# Design review of a nanobody against a Microbacteriaceae polyketide cyclase family protein

The starting design was a 126-residue nanobody (VHH) against a polyketide cyclase / dehydrase and lipid transport protein from Microbacteriaceae, possibly a single domain of it.

Target sequence: MPTDAPTDDRAALPPRPARHTVLRSFAGHLDAAPDAVFAAIRQRMSDLPGVWVDVAGREIVQQGTWWYRGEYRVMAEPLDEDAEPGAAAGTRVEHEIVNVAQRPHWAGPVIGRRLLAEAPYAFHSLLSEIAAELDPETETEDETDPVD

Starting design: QVQLVESGGGLVQPGGSLRLSCAASGFTFSDYSMNWVRQPPGKGLEWVSGINANGKVKTYADSVEGRFTIIRDNDKKMVYLQMTSLKTEDTAVYYCAKDANPGSRFIPLRGGFDSEGQGTQVTVSS

Computed backbone of the complex, before any changes:
């Protein structure tokens, strides 16, 4: 029964090409469960081409055909250093934007300059939207008027 | 009507610490993500850190991760940047910035931040 593409062997993450340069690195911290955060990132990327997912490792790679490779790593971390016994773990998300253009390599950051300039905002917005989805408490977002 | 007033900058030696403050008014502070951005001498704006409306999401540029901490106090309408282990490359004017569109998924920087305070100068020099 030929239901899917014959090249569906994307279970393993593709390695970075030998020629690559990290252009942006970000870290984010969320007060939410790591598996839930990972699932939310995965869901938002589910319709994008060139996406590879390692569920056990909580890693996602999106690699285009040109210069762009985006990496996400999702890890458990203590919510703070006050480390109360039995406290629920929070989540650290690492995101890297990697130039994988092979010919010529220097053209990647030039072609991608707008994406790179907006990347910090996009990363923060992604995690903020995920935290809002996972937060059952919404009463503070119901205020209608400016206060001052 | 939106007002953002930064303070707490100064001259410090490498390895030193500073705490920047931003007092916000003229909008419903608790609805918006807040950010710190900086402008090093002779360079463009560089995003440093962000914190979402309820403070449960904190994001950092890799260059400051582990050294800077963003904090907000919604009752006092304040955002802070606790800076430790300062380096000479941290020298910049630091601005507090409000997100233009809360809850947006993916917005270009041109529509991303409102950053209209005067800034506060941080100088790290041996």
């Amino acid at each position: 029964m030929p239901t899917d593409a014959p090249t569906d062997d994307r279970a393993a993450l593709p390695p970075r090409p030998a020629r690559h340069t990290v252009l942006r690195s970000f870290a984010g911290h969320l007060d939410a469960a790591p598996d839930a955060v990972f699932a939310a990132i995965r869901q938002r990327m589910s319709d994008l081409p060139g996406v590879w997912v390692d569920v056990a490792g909580r890693e996602i790679v999106q690699q285009g055909t040109w210069w762009y490779r985006g990496e996400y790593r999702v890890m458990a971390e203590p919510l703070d250093e006050d480390a109360e016994p039995g406290a629920a773990a929070g989540t650290r998300v690492e995101h890297e934007i990697v130039n994988v253009a092979q010919r010529p390599h220097w053209a990647g950051p030039v072609i991608g300059r707008r994406l790179l300039a907006e990347a910090p905002y996009a990363f923060h917005s992604l995690l903020s939207e995920i935290a809002a989805e996972l937060d059952p408490e919404t009463e503070t977002e119901d205020e209608t008027d400016p206060v001052d | 009507q939106v007002q953002l007033v930064e303070s707490g900058g100064g001259l410090v030696q490498p390895g030193g610490s500073l705490r920047l403050s931003c007092a916000a008014s003229g909008f419903t502070f608790s609805d918006y993500s807040m950010n710190w951005v900086r402008q090093p001498p002779g360079k463009g704006l560089e995003w440093v850190s962000g914190i979402n409306a309820n403070g449960k999401v904190k994001t950092y540029a890799d260059s400051v991760e582990g050294r800077f901490t963003i904090i907000r106090d919604n009752d006092k309408k304040m955002v802070y940047l606790q800076m430790t282990s300062l380096k000479t490359e941290d020298t910049a004017v630091y601005y507090c910035a409000k997100d233009a569109n809360p809850g947006s998924r993916f917005i270009p920087l041109r529509g991303g931040f409102d950053s209209e305070g005067q800034g506060t100068q941080v100088t790290v020099s041996s």

Numbering runs sequentially along each chain and follows no antibody scheme. Every structure and outcome was computed, and none was confirmed by experiment.

The nanobody sat across a strand and a helix of the target. Binder Asp62, Tyr60, Lys58 and Lys56 paired backbone to backbone with target Ser25, Ala27, His29 and Asp31, respectively, while binder Glu65 formed a salt bridge with target Arg92. On the helix, binder Ser33 and Thr59 hydrogen-bonded to target His124, and the binder's long third loop, CDR3, lay against target Glu118, Tyr121 and Glu129.

Each variant was built on and compared with the working design, meaning the best one up to that point.

## 1. Asn52 to Tyr

Binder Asn52, which grazed target His124 and Ser128, became tyrosine. Here the replacement lowered predicted binding sharply, and the nanobody could no longer be placed with confidence. The ring was probably too large for the space beside the helix.

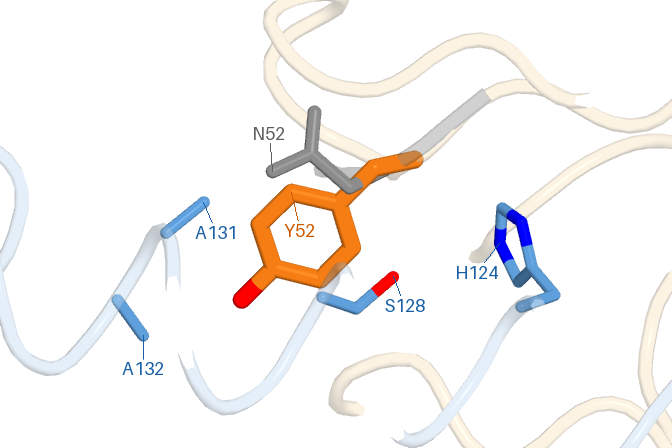
Asn52 to Tyr, with the old side chain in gray, the new one in orange, and target His124, Ser128, Ala131 and Ala132 in blue. Only one of the repeated predictions is pictured each time, with dashes for its possible hydrogen bonds; the text counts only contacts that most of the models share.

## 2. Ser33 to Tyr

Binder Ser33, hydrogen-bonded to target His124, became tyrosine. Relative to the working design, this greatly weakened the modelled association. No reliable complex emerged. Tyrosine also has a hydroxyl, but presumably carried it too far from the backbone to serve the same bond.

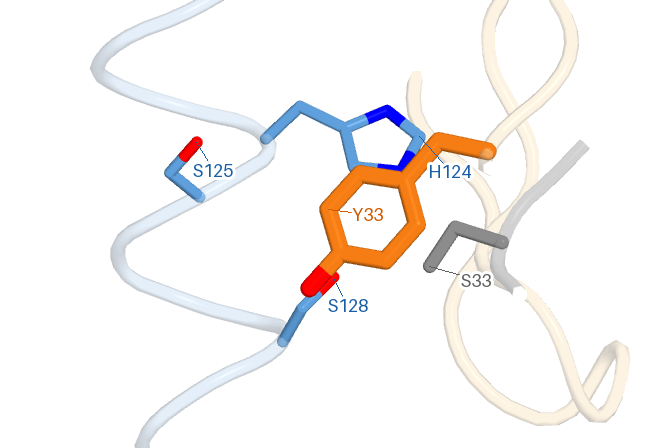
Ser33 to Tyr, with target His124, Ser125 and Ser128.

## 3. Thr28 to Tyr and Thr59 to Tyr

Two binder threonines became tyrosines. Thr28 had only brushed target Val147, whereas Thr59 had rested against target Phe123 and His124 and hydrogen-bonded to the latter. The variant was predicted to lose much of its affinity, and its placement was uncertain. Crowding at the more central position 59 seemed the likelier cause, but neither replacement was tested alone.

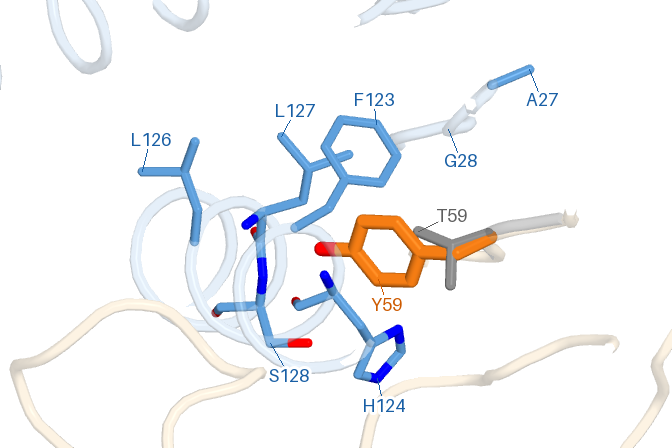
Thr59 to Tyr, laid onto the earlier design's pose near target Gly28, Phe123, His124 and Leu127.

## 4. Ser33 to Lys and Ile107 to Thr

Binder Ser33, a partner of target His124, became lysine, and binder Ile107, which leaned on target Tyr121, became threonine. With both introduced, the nanobody became a far weaker binder in the prediction, with no dependable binding geometry. A long charged chain in a tight site or a smaller hydrophobic surface could each have contributed.

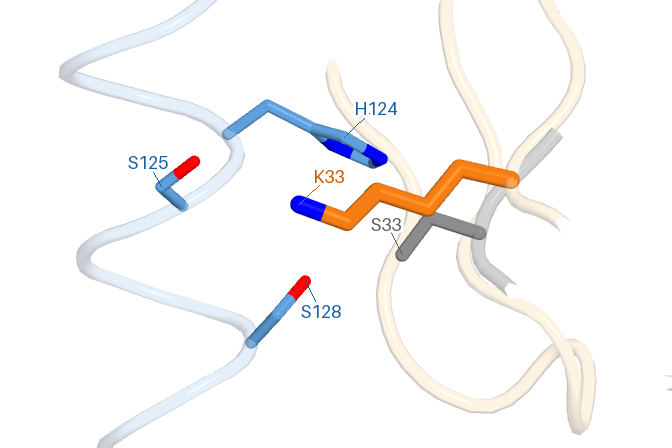
Ser33 to Lys, with target His124, Ser125 and Ser128.

## 5. Lys56 to Thr

Binder Lys56, which lay against target Asp31 and paired with its backbone, became threonine. Predicted target binding was enhanced, and this variant became the working design.

The backbone bond survived, but the packing against Asp31 went, as did that of binder Arg105 against target Glu129 and binder Ile107 against target Tyr121. These losses did not explain the gain. Threonine's preference for extended backbones may have suited the end of the strand pairing.

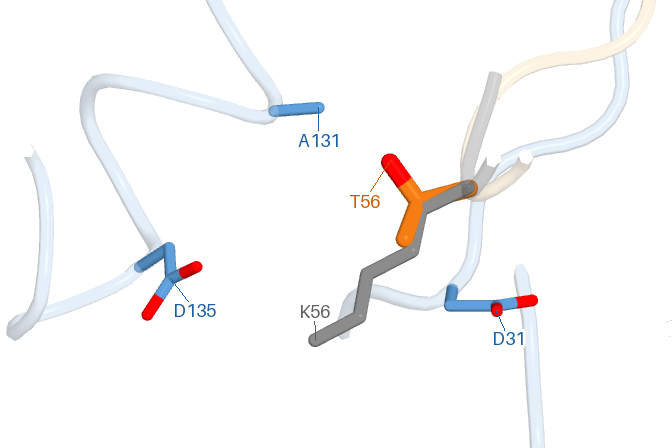
Lys56 to Thr, with target Asp31, Ala131 and Asp135.

## 6. Thr59 to Asn

Binder Thr59, nestled against target Phe123 and hydrogen-bonded to His124, became asparagine. Computed binding deteriorated severely, leaving no trustworthy arrangement of the two chains. Polarity alone was apparently insufficient: the site seemed to need threonine's compact combination of hydroxyl and methyl groups.

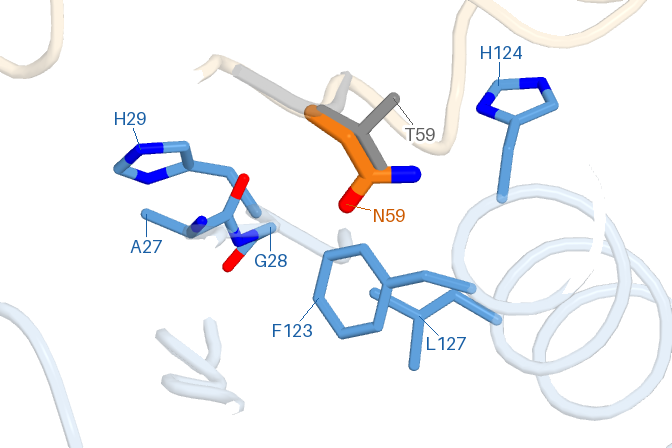
Thr59 to Asn, laid onto the earlier design's pose near target Gly28, Phe123 and His124.

## 7. Leu109 to Gly

Binder Leu109 became glycine. It had touched target Glu118 at the start but had no consistent contact in the working design. Here the replacement raised predicted binding and was carried forward. Gly109 made only slight contact with Glu118. Removing an idle hydrophobic side chain and freeing the backbone may have let CDR3 settle more comfortably beside this acidic residue.

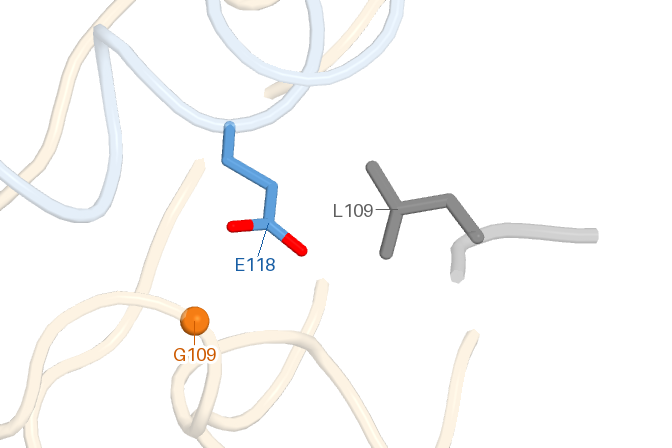
Leu109 to Gly near target Glu118, with the old binder laid onto the new pose.

## 8. Ser104 to Asn and Phe113 to Leu

Binder Ser104, lying against target Ser128 and Glu129, became asparagine, and binder Phe113, against target Tyr121, became leucine. Relative to the working design, the pair strengthened the modelled association, and both were kept.

Asn104 retained the serine's contacts and added hydrogen bonds from its backbone to target Ser125 and to the backbone of target Ser128. Leu113 still met Tyr121. Elsewhere, binder Asn52 gained a backbone hydrogen bond to target His124, while binder Thr56 lost its bond with target Asp31. Better anchoring along the helix was a plausible reason, although neither replacement could be credited separately.

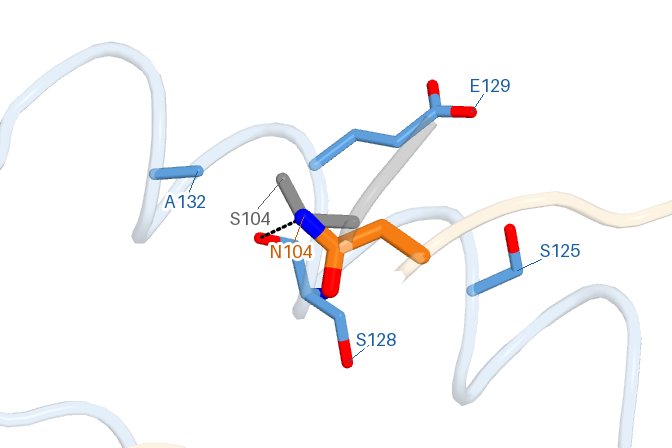
Ser104 to Asn, with target Ser125, Ser128, Glu129 and Ala132.

## 9. Ser33 to Trp

Binder Ser33, still hydrogen-bonded to target His124, became tryptophan. The variant was expected to suffer a large loss of affinity and could not be positioned reliably. Together with the tyrosine result, this suggested that there was no room for a ring here.

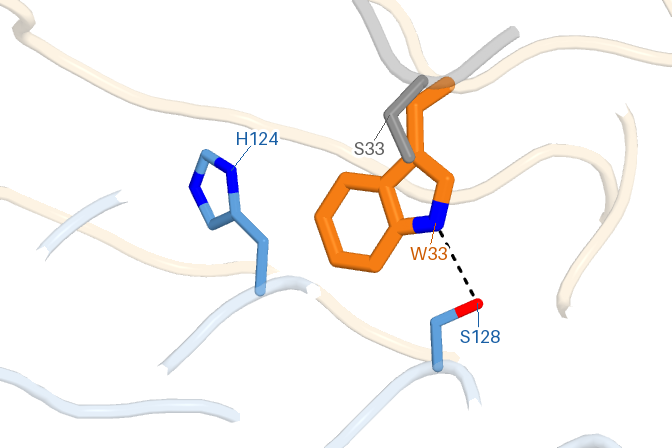
Ser33 to Trp, with target His124 and Ser128.

## 10. Arg105 to Ala

Binder Arg105 became alanine. It had formed a salt bridge with target Glu129 at the start, but by now only skimmed target Ser125. With alanine in place, the nanobody was predicted to be neither tighter nor weaker, and the working design kept arginine. Ala105 touched Ser125 just as lightly, and binder Asn104 lost its bond to target Ser128. The arginine side chain apparently contributed little at this stage.

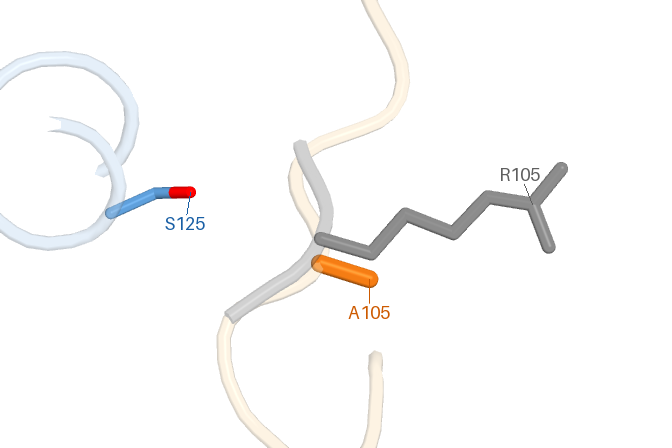
Arg105 to Ala, with target Ser125.

## 11. Arg110 to Ala

Binder Arg110, in marginal contact with target Glu118, became alanine. Predicted target binding was diminished, so arginine stayed. Ala110 made the same marginal contact, leaving the drop unexplained by direct interactions. The arginine may have supported the loop's shape or attracted the acidic target from a distance.

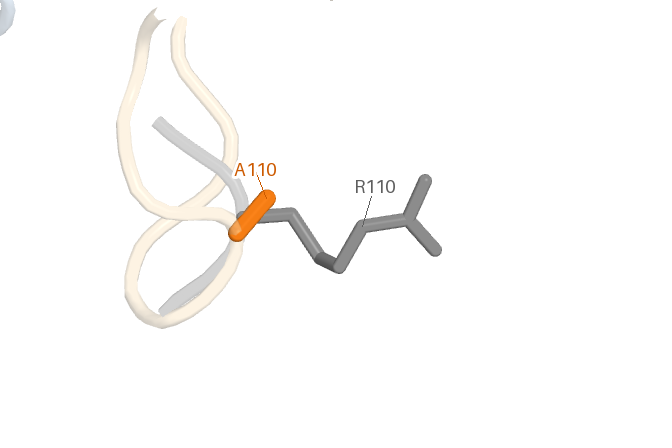
Arg110 to Ala, with no target residue close enough to be drawn.

## 12. Thr59 to Ala

Binder Thr59, which fitted against target Gly28, Phe123 and His124 and hydrogen-bonded to that histidine, became alanine. Computed binding deteriorated greatly.

Ala59 still touched Phe123 and His124, but the histidine lost its hydrogen bonds with both this position and binder Ser33. A new backbone bond from binder Val57 to His124 and added packing of binder Glu65 against target Arg92 did not compensate. The threonine hydroxyl probably helped hold the histidine within a small hydrogen-bond network.

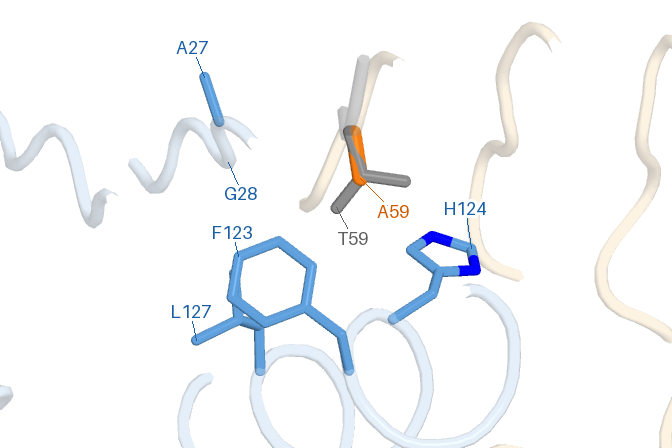
Thr59 to Ala, with target Gly28, Phe123, His124 and Leu127.

## 13. Asn52 to His

Binder Asn52, which now had a backbone hydrogen bond to target His124, became histidine. Here the replacement lowered predicted binding and was not kept. His52 retained that bond, pressed against target Ser128, and hydrogen-bonded to both Ser128 and target Glu139, so the contacts did not account for the loss. As with tyrosine, fitting a ring here may have carried a steric cost.

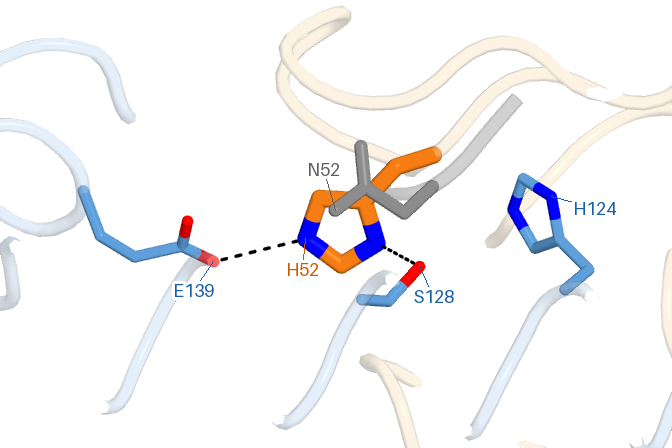
Asn52 to His, with target His124, Ser128 and Glu139.

## 14. Gly109 to Pro

Binder Gly109, whose backbone by this stage hydrogen-bonded to target Glu118, became proline. Relative to the working design, this weakened the modelled association, and glycine stayed.

Pro109 had no lasting target contact, and the backbone bonds from binder Asn52 to target His124 and binder Phe106 to target Ser125 also disappeared. Proline lacks an amide hydrogen and restricts the backbone, so it probably both removed a donor and reshaped the loop.

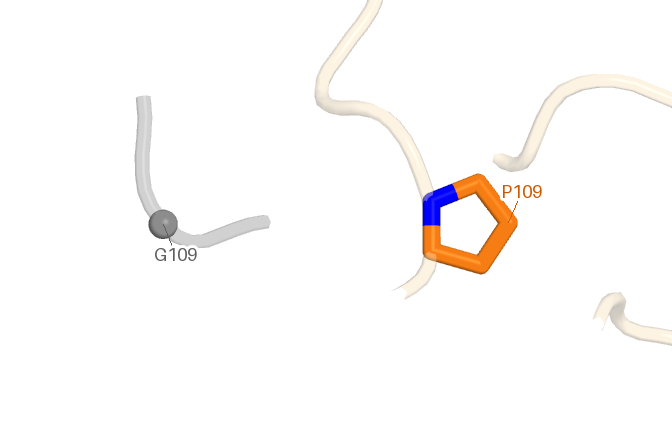
Gly109 to Pro, with the old binder laid onto the new pose and no target residue near enough to be drawn.

## 15. Lys58 to His

Binder Lys58, paired through its backbone with target His29, became histidine. The variant was predicted to keep about the affinity of the working design and was not adopted. His58 preserved the pairing and also lay against His29, while binder Asn104 lost its bond to target Ser128. A mainly backbone interaction could plausibly tolerate this exchange of side chains.

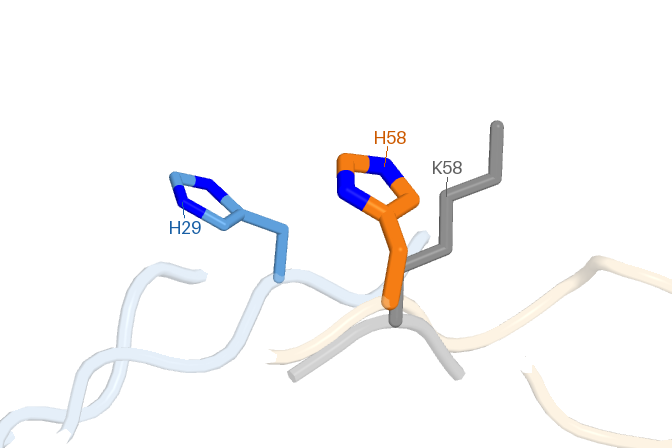
Lys58 to His, with target His29.

## 16. Lys58 to Gly

The same binder Lys58, opposite target His29, became glycine. Once glycine was introduced, the nanobody became a much weaker binder in the prediction. The backbone bond remained, but binder Thr59 lost contact with target Gly28. Glycine is a poor strand former and may have loosened a segment that either lysine or histidine kept in shape.

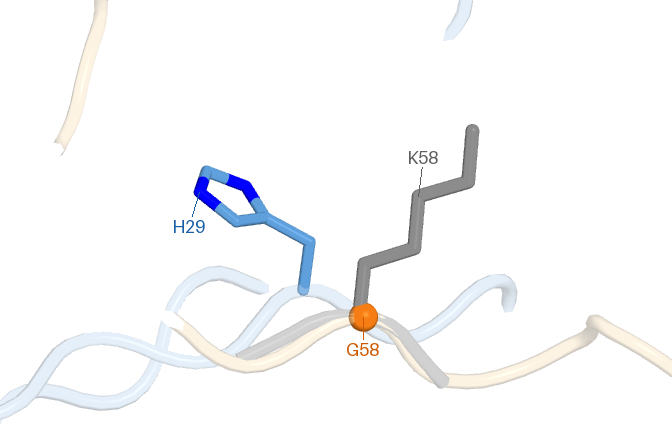
Lys58 to Gly, with target His29.

## 17. Asn54 to Lys

Binder Asn54, which had no regular partner on the target, became lysine. Predicted target binding was preserved, and the working design stayed unchanged. Lys54 formed a salt bridge with target Asp135, while binder Asn104 lost its bond to target Ser128. The two changes may have cancelled, or the bridge may have been too exposed to water to add much.

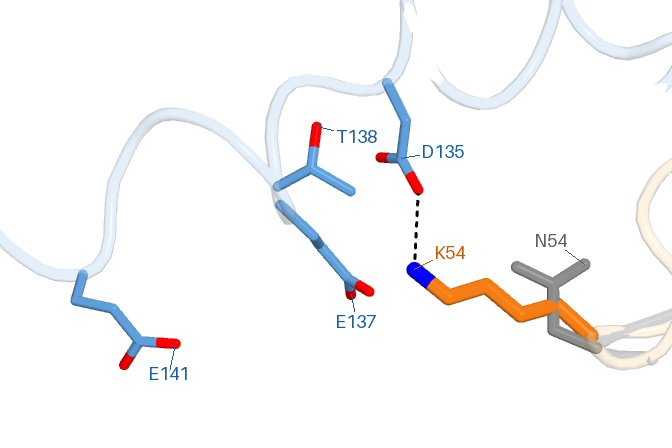
Asn54 to Lys, with target Asp135, Glu137, Thr138 and Glu141.

## 18. Val57 to Glu

Binder Val57, tucked against target Leu30, Leu127 and Ser128, became glutamate. Computed binding deteriorated drastically, and no credible complex was obtained. Burying a carboxylate beside two leucines was probably costly, particularly on an already acidic target.

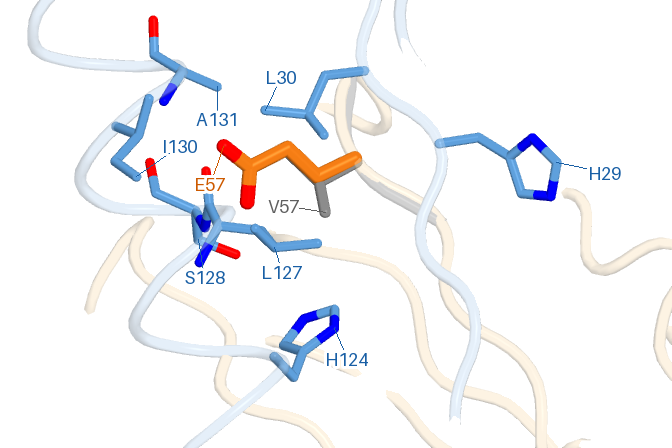
Val57 to Glu, laid onto the earlier design's pose near target Leu30, Leu127 and Ser128.

## The final design

The best design overall was variant 8, carrying Lys56 to Thr, Ser104 to Asn, Leu109 to Gly and Phe113 to Leu. It ranked far above the start in predicted binding, and its interface was modelled with confidence.

Final design: QVQLVESGGGLVQPGGSLRLSCAASGFTFSDYSMNWVRQPPGKGLEWVSGINANGTVKTYADSVEGRFTIIRDNDKKMVYLQMTSLKTEDTAVYYCAKDANPGNRFIPGRGGLDSEGQGTQVTVSS

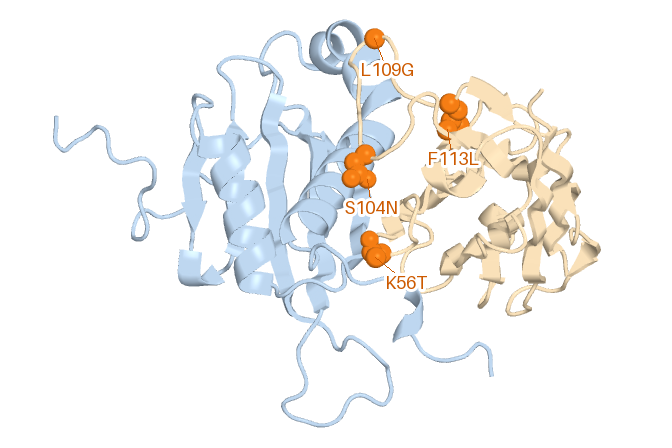
The whole final complex, with the target in pale blue, the binder in pale orange and the side chains that differ from the start as orange spheres.

## What this target wants from a binder

The predictions favored a binder that engaged the target's strand and helix together. Along the strand, binder positions 58, 60 and 62 supplied backbone bonds to target His29, Ala27 and Ser25. Position 58 accepted lysine or histidine but not glycine, and position 56 preferred threonine to lysine. Binder Trp47, against target Phe26, Pro120 and Tyr121, and binder Glu65, bridging to target Arg92, completed this region but were never varied.

Around target His124, the predictions favored compact polar side chains on the binder: serine at 33, asparagine at 52 and threonine at 59. Next to them, hydrophobic Val57 suited the target's Leu30 and Leu127.

In CDR3, they favored glycine at 109, arginine at 110, and the jointly tested asparagine at 104 and leucine at 113. Binder Phe106, also never varied, covered target Glu118, Tyr121 and Ala122. A positive charge at binder position 54 or 105 made little difference.

The predictions argued against rings at binder positions 33 and 52, giving up the threonine at 59, a negative charge at 57 and proline at 109. Glycine's value depended on its setting, since it helped in the loop and hurt in the paired strand, and extra contacts alone did not ensure better predicted binding.